Nanobody Design Against an MmcQ-like Protein

A helical tyrosine offers its aromatic ring at the surface of our target, an MmcQ-like protein from Bacteroidota, possibly one domain of a larger chain. The binder is a nanobody of 121 residues. All structures and outcomes here are computed predictions, untested by experiment.

Target sequence: MDIESLCDYAGSFKYVEQDFPFGEEVLVFKVGGKIFLLVSLDSYDGFNVKCDPEYALTLRETYSGIQPGYHMNKKHWNTINIHADVTIPLMQELIRHSYELVFQSLTKKVKEALASAG

Starting binder: QVQLQESGGGLVQAGGSLRLSCAASRSNSRIPDMNWYRQPPGMQRELVATIFFFGGLYYADSVKGRFTISRDRARNTVYLQMNSLKPEDTGVYYCNAIALDRLRGRPASYWGQGTQVTVSS

Predicted starting complex, target first:
Amino acid sequence: MDIESLCDYAGSFKYVEQDFPFGEEVLVFKVGGKIFLLVSLDSYDGFNVKCDPEYALTLRETYSGIQPGYHMNKKHWNTINIHADVTIPLMQELIRHSYELVFQSLTKKVKEALASAG
Amino acid sequence: QVQLQESGGGLVQAGGSLRLSCAASRSNSRIPDMNWYRQPPGMQRELVATIFFFGGLYYADSVKGRFTISRDRARNTVYLQMNSLKPEDTGVYYCNAIALDRLRGRPASYWGQGTQVTVSS
Repeated sequence: MDIESLCDYAGSFKYVEQDFPFGEEVLVFKVGGKIFLLVSLDSYDGFNVKCDPEYALTLRETYSGIQPGYHMNKKHWNTINIHADVTIPLMQELIRHSYELVFQSLTKKVKEALASAG
Repeated sequence: QVQLQESGGGLVQAGGSLRLSCAASRSNSRIPDMNWYRQPPGMQRELVATIFFFGGLYYADSVKGRFTISRDRARNTVYLQMNSLKPEDTGVYYCNAIALDRLRGRPASYWGQGTQVTVSS
């Protein structure tokens, strides 16, 4: 999954914003002010997504290309290696899953504000 | 150890519909994803659809808008609803799961025996 395809997919969800809060080398995707995807642009070897903690453990056991998140909460974040055993459909599902988790974690007021602005 | 059994195949005219079922044996391991593959006559197996553990869906381009994958967790059964069938949909349809092989400590692929789908023009 090349960087253009990843950005197109991650940006296709509602209310998504891009940002560089950690410098120009790390692109983040946010919804409601919260990050759901991080990508290193210096060396695009993978990306980081939020995941249900039990599903994250199962994924790490099943796929060598899925490891505990780097610099993020390891219980809730995975790093996905784009060069290993993770298929494009699974990469997309893990991005979608992260977006859903983060969106569902938003307060009712934030969700209402997003819907009104949009 | 996962055992998969397909059913629901048959002969149908082009434009018709079929519903395939895949019953999975219960296991101590979580099965993260369930797949449908098909093997056209004289060709390699190809992925048709996936239902992911948290409900995400994938469809091959050739079946988008015509096929629907779904799951009944209470019956441990996955379904493939196939509408607007074409002769090129003819083949053996296989249910597939990837789960941890507890004896070997590594992922393994589990397959059903397949069900024949034949679409006449």

Numbering runs sequentially along each chain rather than following an antibody scheme. The tyrosine is the target's Tyr55. The site spans its helix, a second helix carrying Pro89, Leu90 and Glu93, and the loop residues Asp52 and Tyr63. Substitutions are always in the binder, mostly concerning its three variable loops, CDR1 to CDR3. Each trial modifies the baseline, meaning the best design so far.

1. Pro107Asn replaces a CDR3 proline that rests against the target's Thr62. When introduced into this binder, it is predicted to impair binding. No reliable pose emerges, so the new contacts are unknown. Polar, flexible asparagine may give up both a nonpolar contact and a restraint on the loop. The starting design remains the baseline.

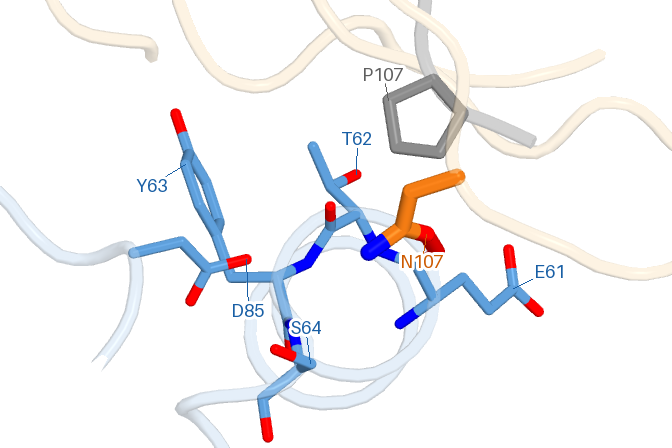
Pro107Asn near the target's Glu61, Thr62 and Tyr63, with the old side chain gray, the new one orange and target residues blue. In every panel, a dashed line is a polar contact in that particular model; the text goes by what most predictions agree on, which may be fewer bonds.

2. Leu57Ile + Ile98Thr + Leu100Arg alters CDR2 and CDR3. Leu57 has no consistent partner, Ile98 lies against the target's Thr62, and Leu100 grazes its Glu61. Following these substitutions, the binder is expected to bind less tightly, and they are dropped. Its placement is uncertain. Losing nonpolar surface in CDR3 is a plausible cost, but no single change can be blamed.

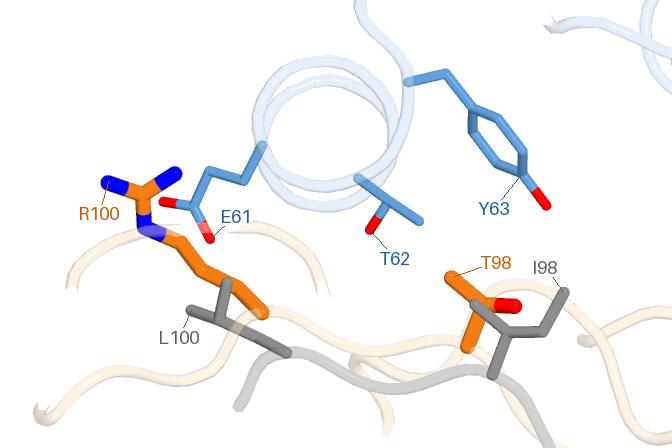
Ile98Thr and Leu100Arg beside the target's Glu61, Thr62 and Tyr63.

3. Phe54Gln removes a CDR2 ring that contacts the target's Asp52, Tyr55 and His97. The variant is predicted to bind less strongly than the baseline and is set aside. It has no dependable pose, but we can infer that a polar amide covers the target's tyrosine less well than a hydrophobic group does.

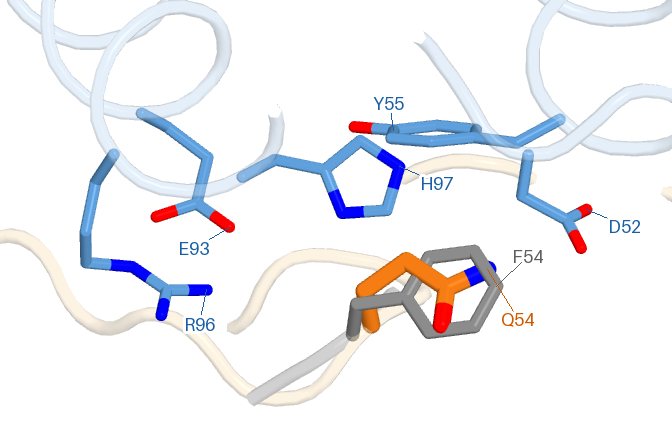
Phe54Gln with the target's Asp52, Tyr55 and His97.

4. Asp33Leu + Tyr58Val changes a CDR1 aspartate that skims the target's Tyr55, Tyr63 and Leu90, and a CDR2 tyrosine lying on its Pro89. This binder underperforms the baseline by a wide predicted margin and is discarded. Its contacts cannot be assigned. Removing a charge and removing a ring from the proline could each contribute.

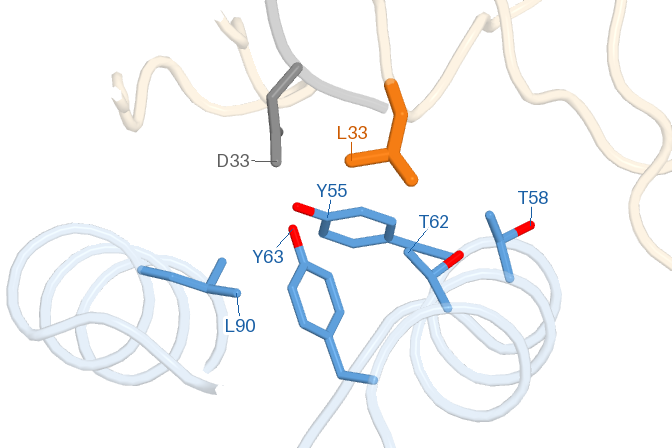
Asp33Leu among the target's Tyr55, Tyr63 and Leu90.

5. Phe53Leu replaces the CDR2 ring that leans on the target's Tyr55. It leaves the binder's predicted hold looser, so Phe53 stays. No clear pose results. Leucine is still hydrophobic, but it may match the tyrosine less well than a flat aromatic ring.

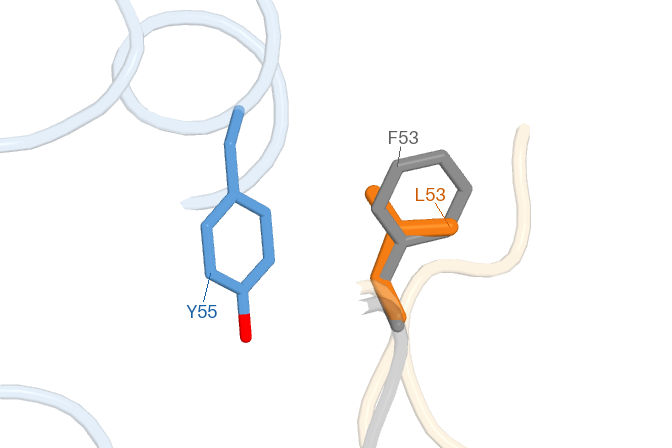
Phe53Leu next to the target's Tyr55.

6. Pro32Leu changes a CDR1 proline in contact with the target's Thr58. The substitution is predicted to improve binding and enters the baseline. Leu32 reaches both Thr58 and Thr62 of the target, and the binder's Leu100 now settles against Glu61. The threonines lie a helical turn apart, and their methyl groups probably suit a branched hydrophobic partner.

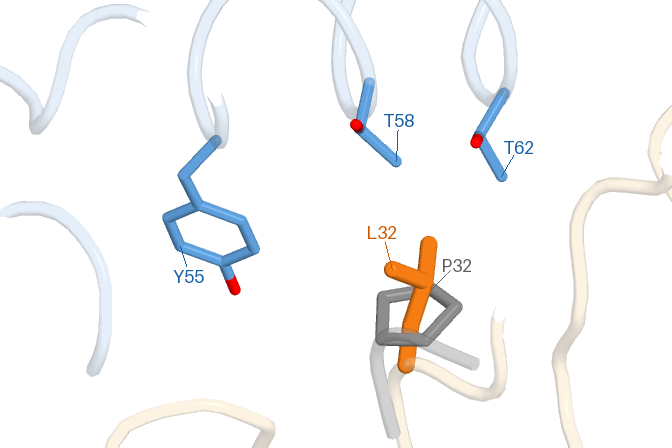
Pro32Leu with the target's Tyr55, Thr58 and Thr62.

7. Phe54Leu returns to the ring that meets the target's Asp52, Tyr55 and His97. Following this substitution, the binder is expected to bind about as tightly as the baseline, which stays unchanged. Leu54 keeps Tyr55 and His97 but lets go of Asp52. Taken with the glutamine of trial 3, this suggests that the position needs hydrophobic character more than aromaticity.

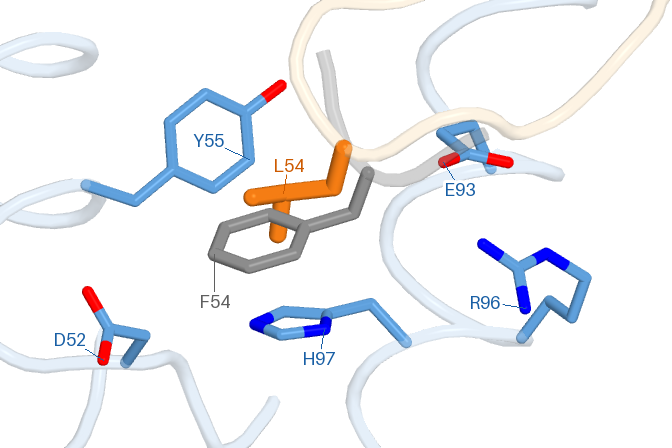
Phe54Leu facing the target's Asp52, Tyr55 and His97.

8. Asp33Glu + Phe54Leu + Tyr58Trp involves an aspartate just brushing the target's Tyr63, the same phenylalanine as before, and the tyrosine over the target's Pro89. The variant is predicted to bind more strongly, and all three are carried forward. Glu33 hydrogen-bonds to Tyr63, Leu54 contacts Asp52 and Tyr55, and Trp58 covers Pro89 while hydrogen-bonding to the target's Gln92. The binder's Arg30 also meets Thr58. Since Phe54Leu alone is neutral, the new hydrogen bonds are the likelier explanation, though this trial cannot separate them.

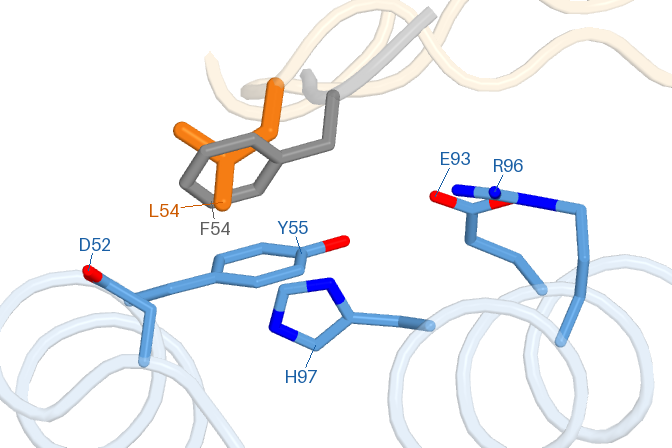
Phe54Leu, from the combined variant, near the target's Asp52, Tyr55 and His97.

9. Arg104Thr + Gly105Arg changes neighboring CDR3 residues, neither in lasting contact with the target. The resulting binder is predicted to outbind the baseline and takes its place. Thr104 still has no partner, but Arg105 forms a salt bridge with the target's Glu61. Shifting the positive charge along the loop apparently brings it within reach of the carboxylate, although neither substitution is tried alone.

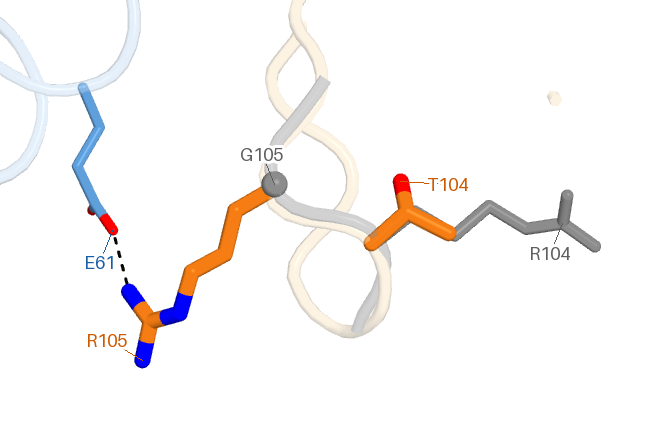
Arg104Thr and Gly105Arg with the target's Glu61.

10. Phe52Asn + Trp58Phe alters two CDR2 rings. Phe52 lies across the target's Pro89, Leu90 and Glu93, while Trp58 engages Pro89 and Gln92. The pair leaves the predicted hold much looser and is rejected. The binder cannot be placed with confidence. Asparagine offers little to a nonpolar patch, and phenylalanine lacks tryptophan's hydrogen-bonding NH, so either could be responsible.

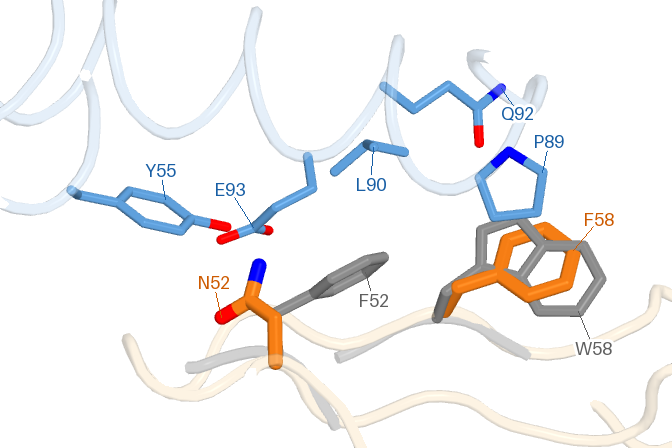
Phe52Asn and Trp58Phe, overlaid on the baseline's pose, near the target's Pro89, Leu90, Gln92 and Glu93.

11. Phe53Leu + Gly56Tyr changes the ring on the target's Tyr55 and a CDR2 glycine that only skirts its Glu93 and Arg96. Together they have essentially no predicted effect on binding, and neither is kept. Leu53 still touches Tyr55, Tyr56 lies against Glu93 and Arg96, and the binder's Leu32 and Ile98 reach the target's Tyr63. These additions may offset a cost of Phe53Leu, but more contacts evidently need not mean a better design.

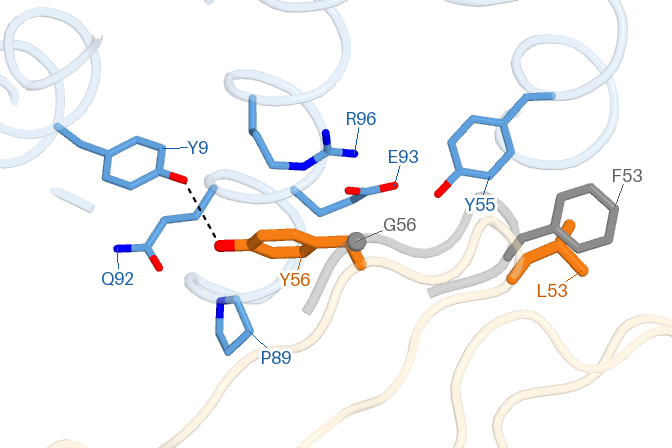
Phe53Leu and Gly56Tyr with the target's Tyr55, Glu93 and Arg96.

12. Leu54Phe + Leu100Ser replaces the leucine on the target's Asp52 and Tyr55 and the leucine on its Glu61. Following the pair, the binder is expected to bind less tightly, so both leucines stay. Phe54 regains His97, but Ser100 scarcely reaches the target's Thr58, Glu61 and Thr62. The Trp58 hydrogen bond to Gln92 disappears, as does a Leu32 contact with the target's Leu59. Given trial 7, the small, polar serine is the likelier cause.

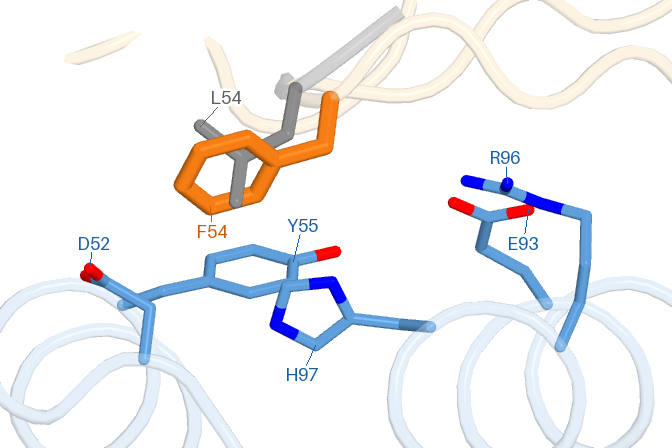
Leu54Phe beside the target's Asp52, Tyr55 and His97.

13. Glu33Asp shortens the side chain that hydrogen-bonds to the target's Tyr63. The variant is predicted to bind less strongly, and Glu33 is retained. Asp33 makes only a glancing contact with Tyr63, and the binder's Leu32 loses the target's Leu59. The charge is unchanged, so reach appears to matter: glutamate's extra methylene carries the carboxylate to the tyrosine. This isolates one useful part of trial 8.

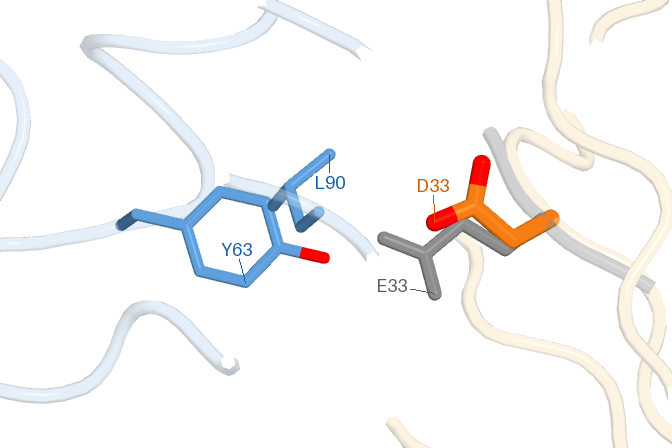
Glu33Asp near the target's Tyr63 and Leu90.

14. Phe52Arg + Gly56Tyr + Trp58Met replaces both rings over the target's Pro89, along with the glycine near its Glu93 and Arg96. This binder falls far short of the baseline in predicted binding and is not kept. No trustworthy pose is found. Tyr56 is accommodated in trial 11, so suspicion falls on trading the rings for flexible chains, even though arginine could in principle pair with Glu93.

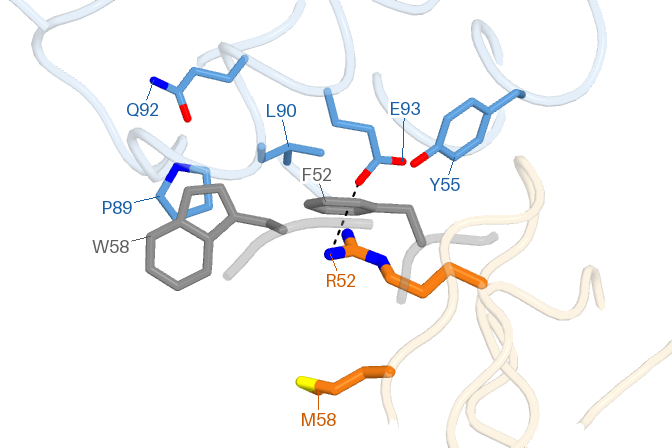
Phe52Arg and Trp58Met with the target's Pro89, Leu90, Gln92 and Glu93.

15. Glu33Tyr + Phe52Leu changes the partner of the target's Tyr63 and the ring across its Pro89, Leu90 and Glu93. The substitutions leave the predicted hold far looser, and the baseline stands. The pose is unresolved. Tyrosine may be too bulky to reproduce the glutamate's hydrogen bond, and leucine may cover less of the patch, but their effects are confounded.

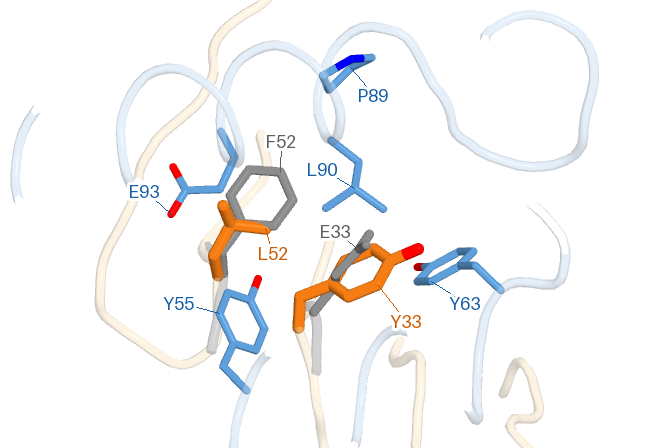
Glu33Tyr and Phe52Leu, overlaid on the baseline's pose, near the target's Tyr63, Pro89, Leu90 and Glu93.

16. Leu32Val trims the CDR1 residue touching the target's Thr58, Leu59 and Thr62. In this binder it is predicted to improve binding, and it joins the baseline. Val32 keeps the threonines and gives up Leu59, while the binder's Phe53 gains the target's Glu54. The contacts do not fully explain the gain. Perhaps valine spans the threonines as leucine does, while its smaller size lets the loops seat better.

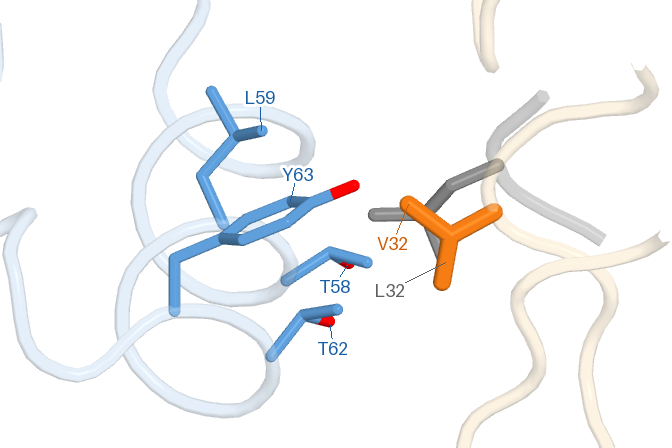
Leu32Val with the target's Thr58, Leu59 and Thr62.

17. Glu33Tyr + Gly56Arg + Arg105Asp alters the hydrogen-bond partner of the target's Tyr63, the glycine near its Glu93 and Arg96, and the salt-bridge partner of its Glu61. Following these changes, the binder is expected to bind far less tightly, and none is adopted. There is no credible pose to inspect. Asp105 could repel Glu61 and Arg56 could repel Arg96, in addition to any cost of losing Glu33.

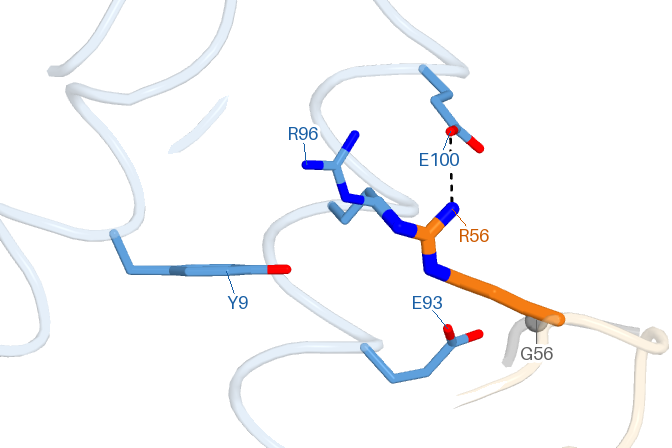
Gly56Arg near the target's Glu93 and Arg96.

18. Glu33Leu + Leu57Ser replaces the glutamate bonded to the target's Tyr63 and a CDR2 leucine that lightly touches its Glu93. The variant is predicted to bind much less strongly and is discarded. Leu33 only brushes Tyr63, Ser57 has no stable contact, and the binder's Phe53 loses the target's Glu54. Leucine's side chain cannot hydrogen-bond, which fits trial 13, though Leu57Ser may add to the loss.

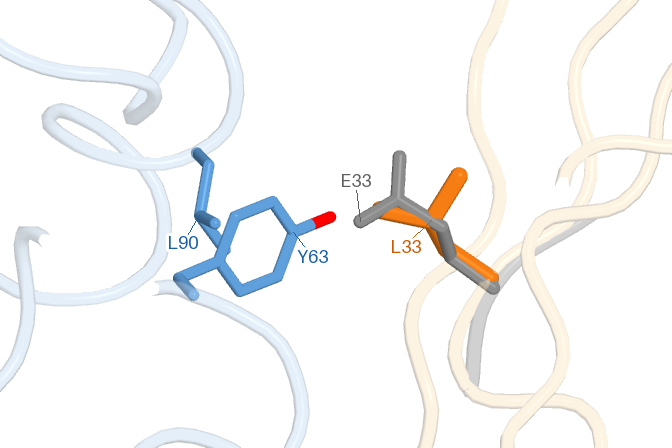
Glu33Leu beside the target's Tyr63 and Leu90.

19. Phe53Leu + Leu100Trp changes the ring on the target's Glu54 and Tyr55 and the leucine on its Thr58 and Glu61. This binder is predicted to underperform the baseline and is not kept. Leu53 touches Tyr55 and Thr58, while Trp100 lies against Glu61 and hydrogen-bonds to its backbone. The binder's Val32 and Ile98 reach Tyr63, but Val32 loses Thr58 and the Arg105 salt bridge breaks. Tryptophan may crowd out the arginine, and Phe53Leu may carry its own cost.

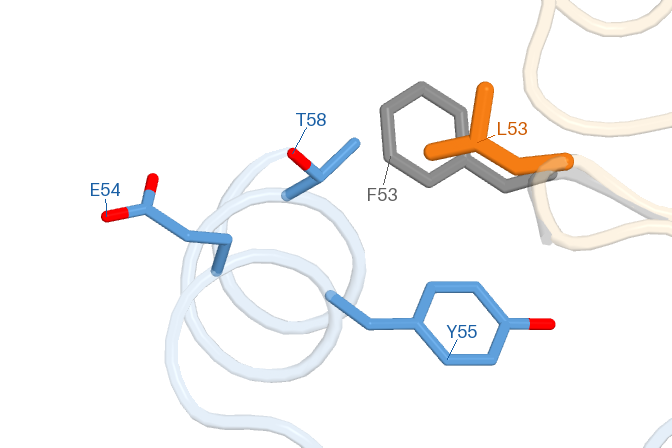
Phe53Leu with the target's Glu54, Tyr55 and Thr58.

The best design overall is that of trial 16, which differs from the start by Pro32Val + Asp33Glu + Phe54Leu + Tyr58Trp + Arg104Thr + Gly105Arg. It is predicted to bind far better than the starting design, and its interface is modelled with confidence.

Final binder: QVQLQESGGGLVQAGGSLRLSCAASRSNSRIVEMNWYRQPPGMQRELVATIFFLGGLWYADSVKGRFTISRDRARNTVYLQMNSLKPEDTGVYYCNAIALDRLTRRPASYWGQGTQVTVSS

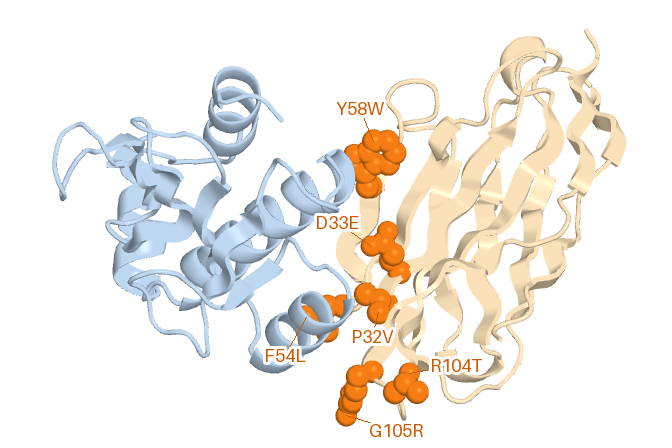
The whole final complex, with the target pale blue, the binder pale orange and side chains that differ from the start as orange spheres.

What does this target want from a binder? The predictions favor hydrophobic cover for both helices. Around the target's Tyr55, that means phenylalanine at binder position 53 and leucine or phenylalanine at 54. Around the target's Pro89, it means Phe52 and Trp58, supported by framework Leu47. Along the target's Thr58, Glu61 and Thr62, the preferred side chains are nonpolar and modest in size: Val32, Leu100 and Pro107.

The predictions also favor polar groups long enough to reach their partners. The binder's Glu33, bonded to the target's Tyr63, has the most direct support. Arg105 pairs with the target's Glu61, Trp58 bonds to its Gln92, and Arg30 bonds to its Thr58.

They disfavor shortening Glu33, or putting glutamine at binder position 54 or asparagine at 107. On evidence from combined substitutions only, it also seems best to avoid removing the rings at 52 and 58, placing serine or tryptophan at 100, or turning a negative charge toward the target's Glu61.